Scientist: The target is a putative acyl-CoA-binding protein from Paenibacillus: MSYQHPSQEAIKELLRSSTNIAVVGLSDDPTRVSYMVAEAMQRKGYRIIPVNPKSESILGEQCYASLRDVPDHIDIVNVFRRSEYCADVAREAAAVNAGAIWLQQGIVSEEAAAIAEEHGMTVVMDLCIKVLDSILLPHGKGESAST

The starting binder is: DEESYEEFYREFFRAFEKAFRGNPDFTEFFKRFYNFLKRLAKKANSPREKREVKFLFYEFRSLKKIYERKRRRR

In silico complex, binder last:
Amino acid sequence: MSYQHPSQEAIKELLRSSTNIAVVGLSDDPTRVSYMVAEAMQRKGYRIIPVNPKSESILGEQCYASLRDVPDHIDIVNVFRRSEYCADVAREAAAVNAGAIWLQQGIVSEEAAAIAEEHGMTVVMDLCIKVLDSILLPHGKGESAST
Amino acid sequence: DEESYEEFYREFFRAFEKAFRGNPDFTEFFKRFYNFLKRLAKKANSPREKREVKFLFYEFRSLKKIYERKRRRR
């Protein structure tokens, strides 16, 4: 049905409880927004898992050709692909039991949202994950080892 | 000057987060900040400075969108 933007509290809890972020469409070019956002999230303590079939390593992390190749659990699939590709990404995210899908700023797909919601994923669209993290967790993610 | 951009960036986000909880009207703040970003863009010379300004504009657009969604809530 129609996408409903999650509450700020739901987004905060998603970020607080997440560690592994698979970034679909992550560029190896440091001047691209995808790289700058992923780099900022890595500095905040998230583990970045690059999904880019054309690179071997980005931000010091091994790249995978697809979400299906990632051996680790994925908390958030962060997407920097044009809207027409997002439904396929949502299907792959569902197939690997990702916790959430996050379409970056300027990217909207009702079809991707419907697919992801059918499979129990939290969906965020058209917002920058780094900006939301900065606003909602201003003192950092609080490492899981610290309570 | 790269240090100046990073410090300004941190201070801006801290100020925004603090005021955001109070649900204020940020219209004039966003106008002044946008004009400031335009001045930074004119001064940016190094590749690093240009990347930082590009990222600041990207983040500014996201902040404005978040703020406008909060104002229209529900």

All structures and binding outcomes here are computer predictions, not measurements.

The first trial is E17I+Y58I. Binder Glu17 touches target Ile135 and Pro138, while Tyr58 contacts Val33, Gln105 and Cys128 and hydrogen-bonds to Gln104 and Gln105. Is weaker binding predicted?

Colleague: Yes, it is predicted to be far weaker, so the starting binder remains the working design. No reliable pose emerges. Isoleucine lacks tyrosine's reach and hydroxyl, which may matter, though either substitution could be responsible.

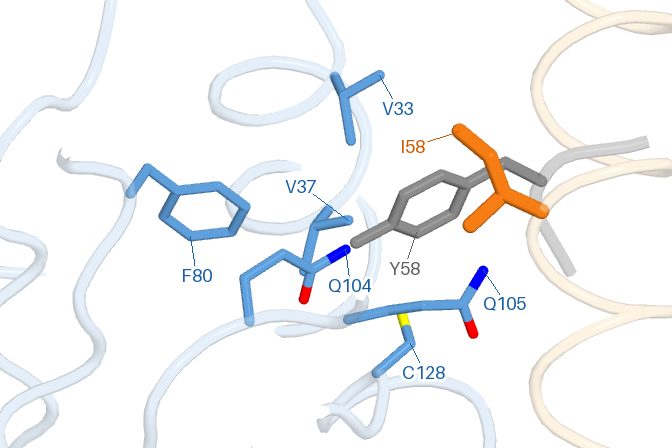
Y58I near target Val33, Gln104, Gln105 and Cys128, with the old side chain gray, the new one orange and target residues blue. Each close-up shows one of several predicted models, with close polar atoms joined by dashes; the text follows the consensus of the predictions, so the two can differ.

Scientist: In Y9E+R69I, binder Tyr9 hydrogen-bonds to target Lys130, and Arg69 engages His5, Asp126 and Leu127. Does this help or harm?

Colleague: It helps predicted binding and becomes the working design. Glu9 forms a salt bridge with Lys130. Ile69 gives up arginine's hydrogen bond and salt bridge but rests against His5 and Leu127. Either the new charge pair or that nonpolar contact could explain the gain.

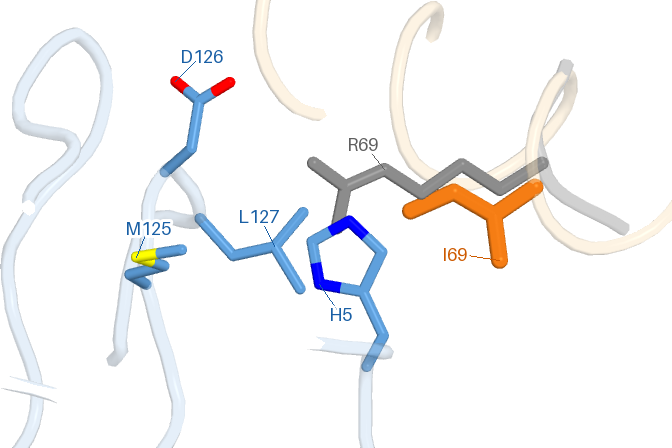
R69I beside target His5, Asp126 and Leu127.

Scientist: Binder Arg51 pairs with target Glu39. It and Lys54 touch Met36 and hydrogen-bond to the backbone of Pro30 and Thr31, respectively. Is R51E+K54M worth pursuing?

Colleague: No, it is predicted to bind worse. Glu51 touches only Thr31, and Met54 has no lasting contact. This acidic, carbonyl-bearing patch probably prefers positively charged hydrogen-bond donors.

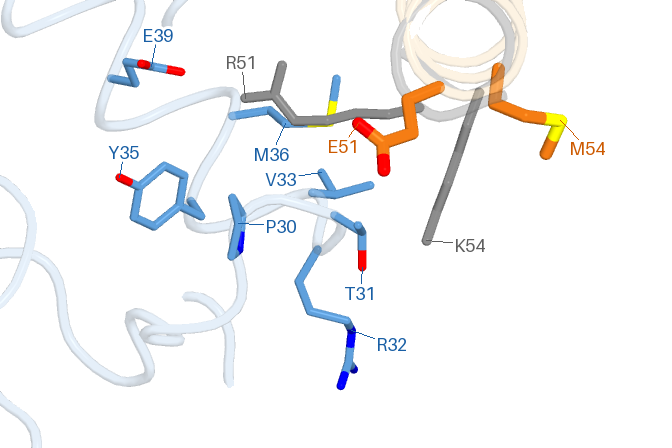
R51E+K54M near target Pro30, Thr31, Met36 and Glu39.

Scientist: Binder Phe13 covers target Val131, Ser134 and Ile135, while Ser62 hydrogen-bonds to Gln105 and touches Val131. What is the expected effect of F13A+S62D?

Colleague: Binding is expected to fall sharply, with no dependable pose. Losing a large hydrophobic ring or putting a charge beside Val131 could each be costly.

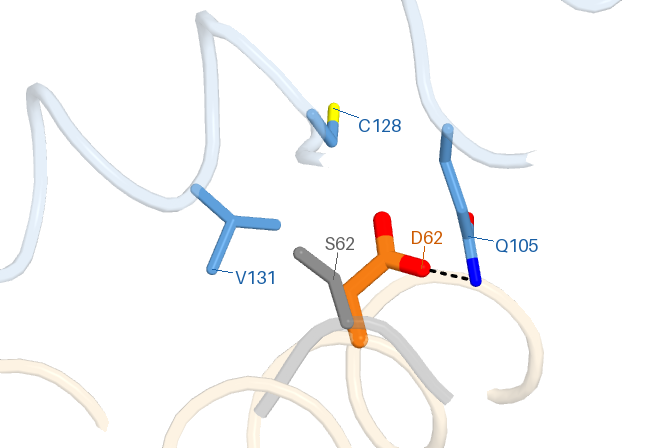
S62D among target Gln105, Cys128 and Val131.

Scientist: For F16V+L63P, binder Phe16 and Leu63 both touch target Ile135, and Leu63 also meets Val131. Should we anticipate a drop in predicted binding?

Colleague: Yes, a steep one, and the model finds no convincing placement. Proline likely disrupts the binder's third helix, and valine may be too short at 16.

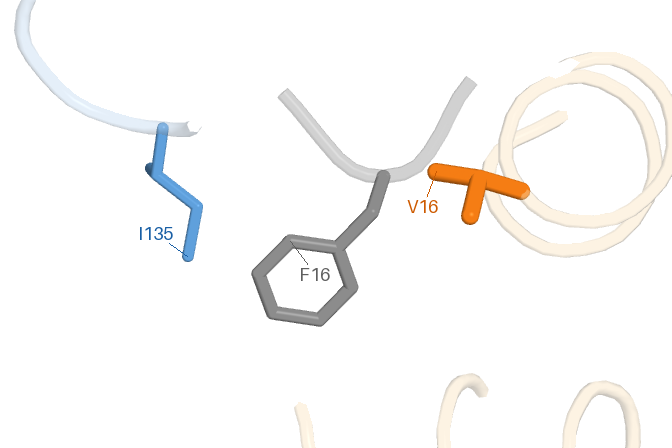
F16V near target Ile135, with the variant laid onto the earlier design's pose.

Scientist: L63M+I69N changes that same leucine and binder Ile69, which lies against target His5 and Leu127. Help or harm?

Colleague: Harm, by the prediction. Met63 only grazes Val131, Asn69 holds no contact, and binder Arg73 loses a hydrogen bond to the His5 backbone. Reduced hydrophobic packing is a plausible cause.

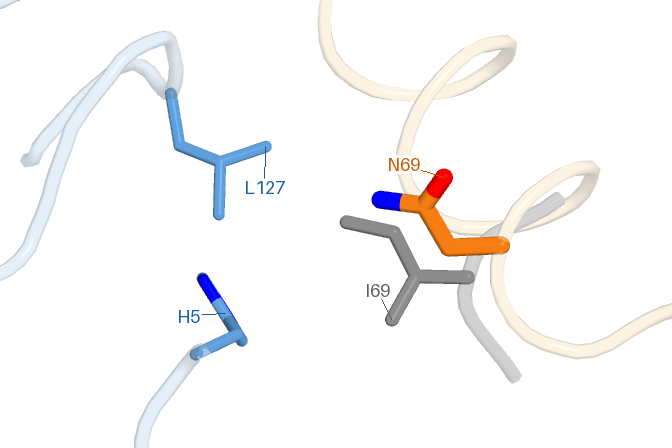
I69N beside target His5 and Leu127.

Scientist: Binder Glu17 still touches target Ile135 and Pro138, and Ser62 meets Gln105 and Val131. Is E17R+S62G worth taking further?

Colleague: Yes, it is predicted to bind better and becomes the working design. Arg17 keeps both contacts and adds a hydrogen bond to the Ser134 backbone, which glutamate cannot donate. Gly62 retains only its backbone bond to Gln105. The added bond may help, but the two effects aren't separated.

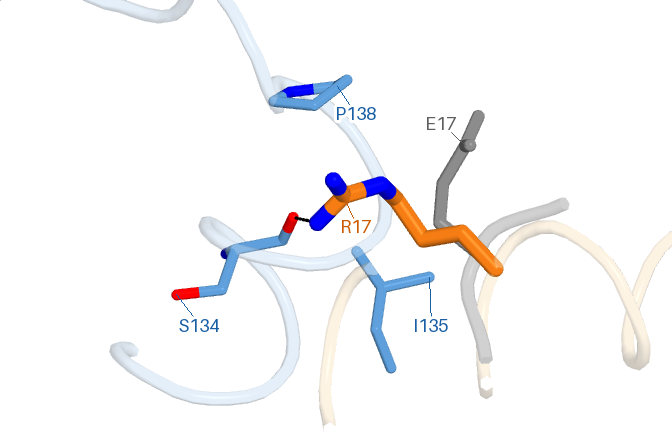
E17R beside target Ser134, Ile135 and Pro138.

Scientist: Binder Glu9 pairs with target Lys130, and Ile66 sits against Leu132 and Ile135. What should I expect from E9Y+I66V?

Colleague: Diminished binding is expected. Tyr9 just brushes Lys130, whereas Val66 keeps both neighbours. That suggests the lost salt bridge is the cost.

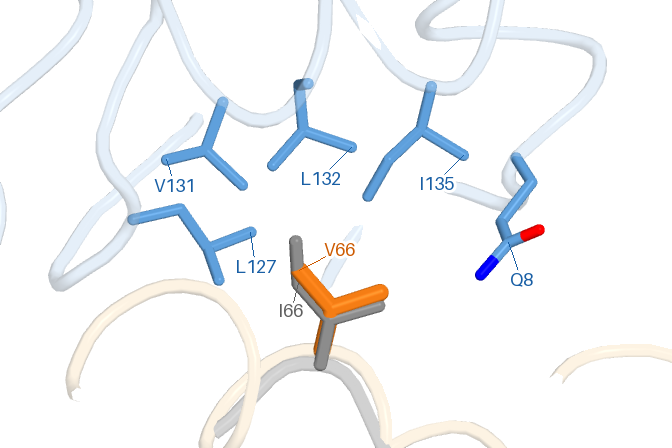
I66V near target Leu127, Leu132 and Ile135.

Scientist: E9D+F55V alters the same glutamate and binder Phe55, which lies on target Met36 and Val37. Is a weaker binder expected?

Colleague: Yes, a far weaker one is predicted. Asp9 preserves the salt bridge, and binder Glu6 gains one with target Arg43, but Val55 reaches only Met36. Losing the ring's hydrophobic coverage seems the likelier cause.

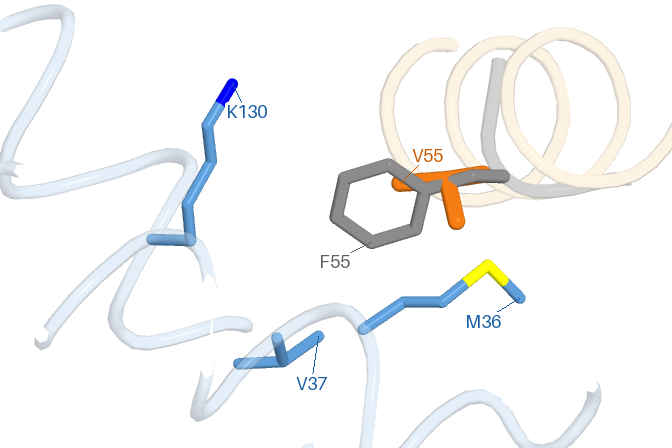
F55V beside target Met36 and Val37.

Scientist: In R51D+G62H, binder Arg51 starts out contacting target Pro30, Met36 and Glu39, and Gly62 bonds to Gln105. Does this help or hurt?

Colleague: It hurts predicted binding greatly, leaving no trustworthy pose. Aspartate could repel Glu39, and histidine could crowd the close approach to Gln105.

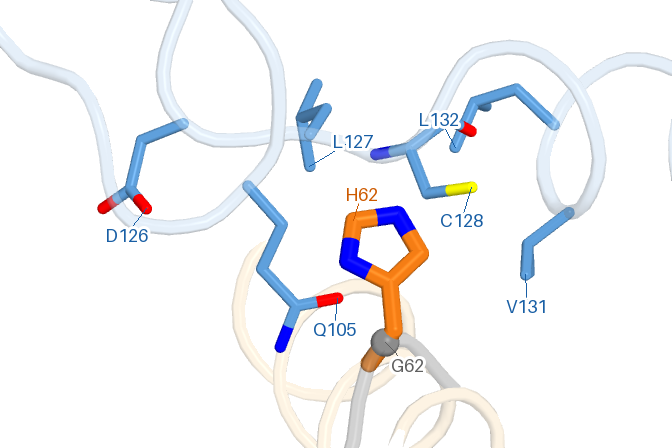
G62H near target Gln105, Cys128 and Val131.

Scientist: Binder Arg17 engages target Ser134, Ile135 and Pro138, while Leu63 touches Val131 and Ile135. Does R17S+L63W merit pursuing?

Colleague: No, modelled binding is worse. Ser17 loses all three contacts, presumably being too short, and Trp63 keeps only Val131 despite its bulk.

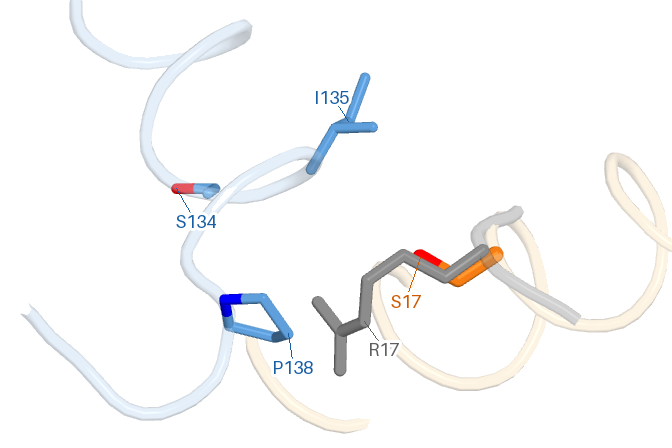
R17S near target Ser134, Ile135 and Pro138.

Scientist: F16I+R17M replaces that arginine and binder Phe16, which touches target Ile135. What effect is expected?

Colleague: Binding is expected to weaken. Met17 still meets Ile135 and Pro138 but loses the hydrogen bond. Ile16 makes no stable contact, and binder Phe20 loses target Gln8. Any of these losses may contribute.

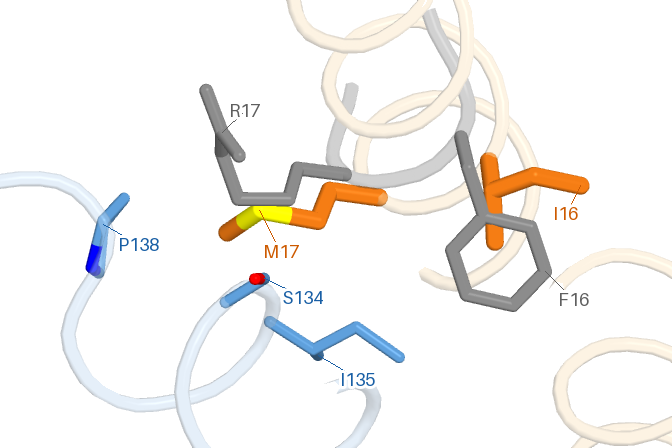
F16I+R17M beside target Ser134, Ile135 and Pro138.

Scientist: F16L+N35R changes that phenylalanine and binder Asn35, which has no regular target contact. Would one anticipate a fall in computed binding?

Colleague: Yes, a reduction is predicted. Leu16 still touches Ile135, and Arg35 stays off the interface. Binder Phe20 and Lys65 lose target Gln8 and Leu127, respectively, perhaps reflecting a shift in fit.

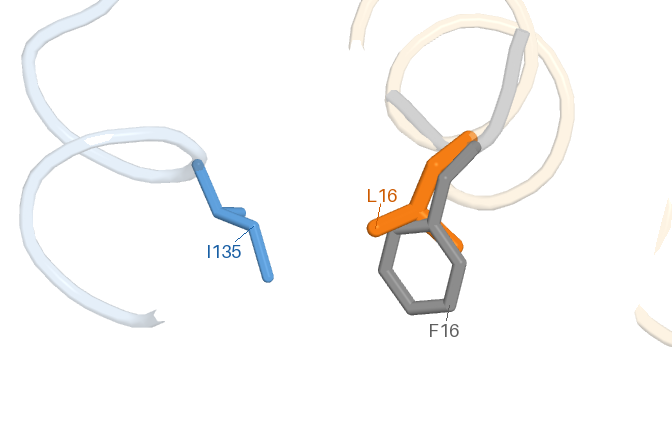
F16L beside target Ile135.

Scientist: In P24E+I66V, binder Pro24 lies in a loop without lasting target contact, and Ile66 touches target Leu132 and Ile135. Helpful or harmful?

Colleague: Helpful, the prediction says, and this becomes the working design. Glu24 makes no contact, Val66 keeps both neighbours, and binder Ile69 regains target Leu127. That also happened with E9Y+I66V, which fared worse, so the contacts don't settle which substitution helps.

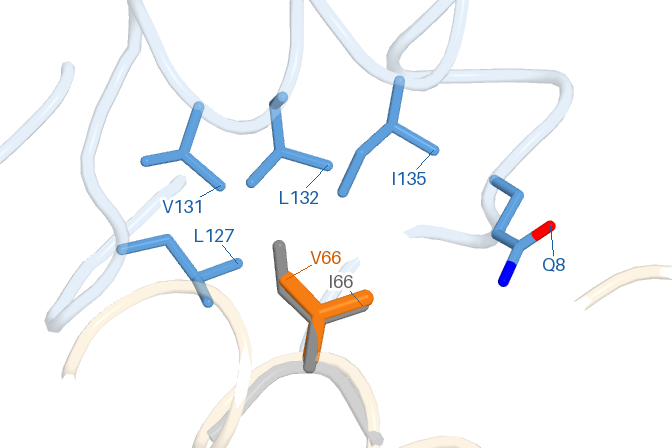
I66V among target Leu127, Val131, Leu132 and Ile135.

Scientist: Binder Asp25, also in the loop, has no consistent target contact, while Leu63 meets target Val131 and Ile135. Is D25G+L63F worth pursuing?

Colleague: No, computed binding is worse. Phe63 keeps both contacts and Gly25 adds none, so the contacts offer no explanation. A bulkier ring or a looser loop might be responsible.

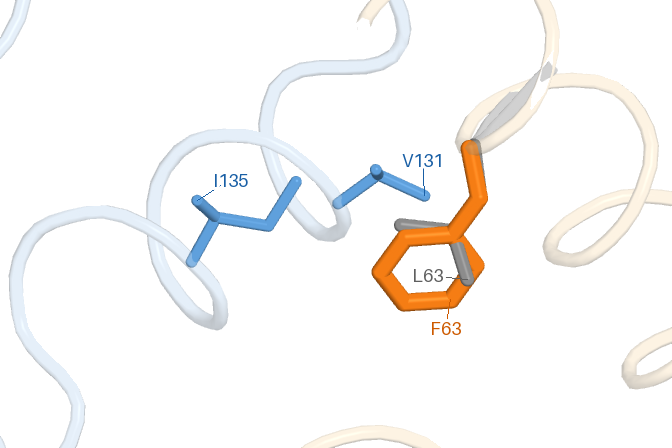
L63F beside target Val131 and Ile135.

Scientist: Binder Phe16 touches target Ile135, while Glu59 pairs with Lys130 and touches Val131. Briefly, what is expected of F16L+E59N?

Colleague: A large drop in binding is expected. Leu16 loses Ile135, and neutral Asn59 keeps only Val131. The earlier F16L variant suffered less, which points toward the lost salt bridge without proving it.

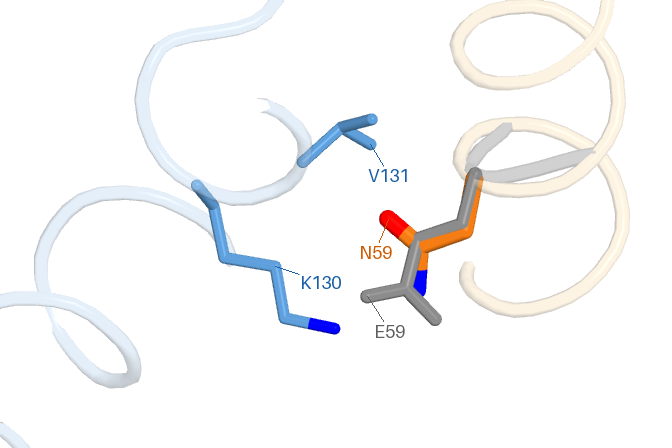
E59N near target Lys130 and Val131.

Scientist: Which design is best overall?

Colleague: The one carrying Y9E+E17R+P24E+S62G+I66V+R69I, predicted to bind far better than the start: DEESYEEFEREFFRAFRKAFRGNEDFTEFFKRFYNFLKRLAKKANSPREKREVKFLFYEFRGLKKVYEIKRRRR

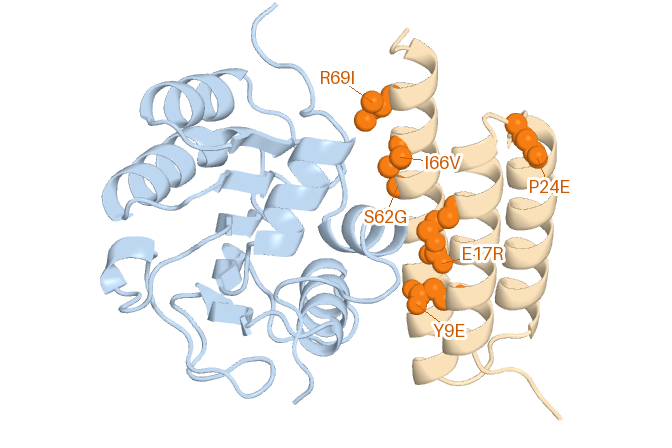
The final complex, with the target pale blue, the binder pale orange and side chains that differ from the start as orange spheres.

Scientist: What does this target want from a binder?

Colleague: The predictions favor hydrophobic coverage by the binder's first and third helices, though paired substitutions leave individual roles inferred. Binder Phe13, Phe16, Leu63 and Val66 cover the target helix bearing Val131, Leu132 and Ile135. Phe55 covers target Met36 and Val37, Ile69 meets His5 and Leu127, and Tyr58 combines packing with hydrogen bonds to Gln104 and Gln105.

Around that core, they favor acidic binder residues at 9 and 59 for target Lys130, and arginine at 17 for the Ser134 backbone. Basic residues suit 51 and 54, near target Glu39 and the Pro30 and Thr31 backbone, while binder Lys65 pairs with Asp126. A tiny residue suits 62.

They argue against shrinking the interface aromatics, placing acid at 51, putting bulk or charge at 62, removing the charges facing target Lys130, or swapping binder Leu63 for proline, methionine or an aromatic.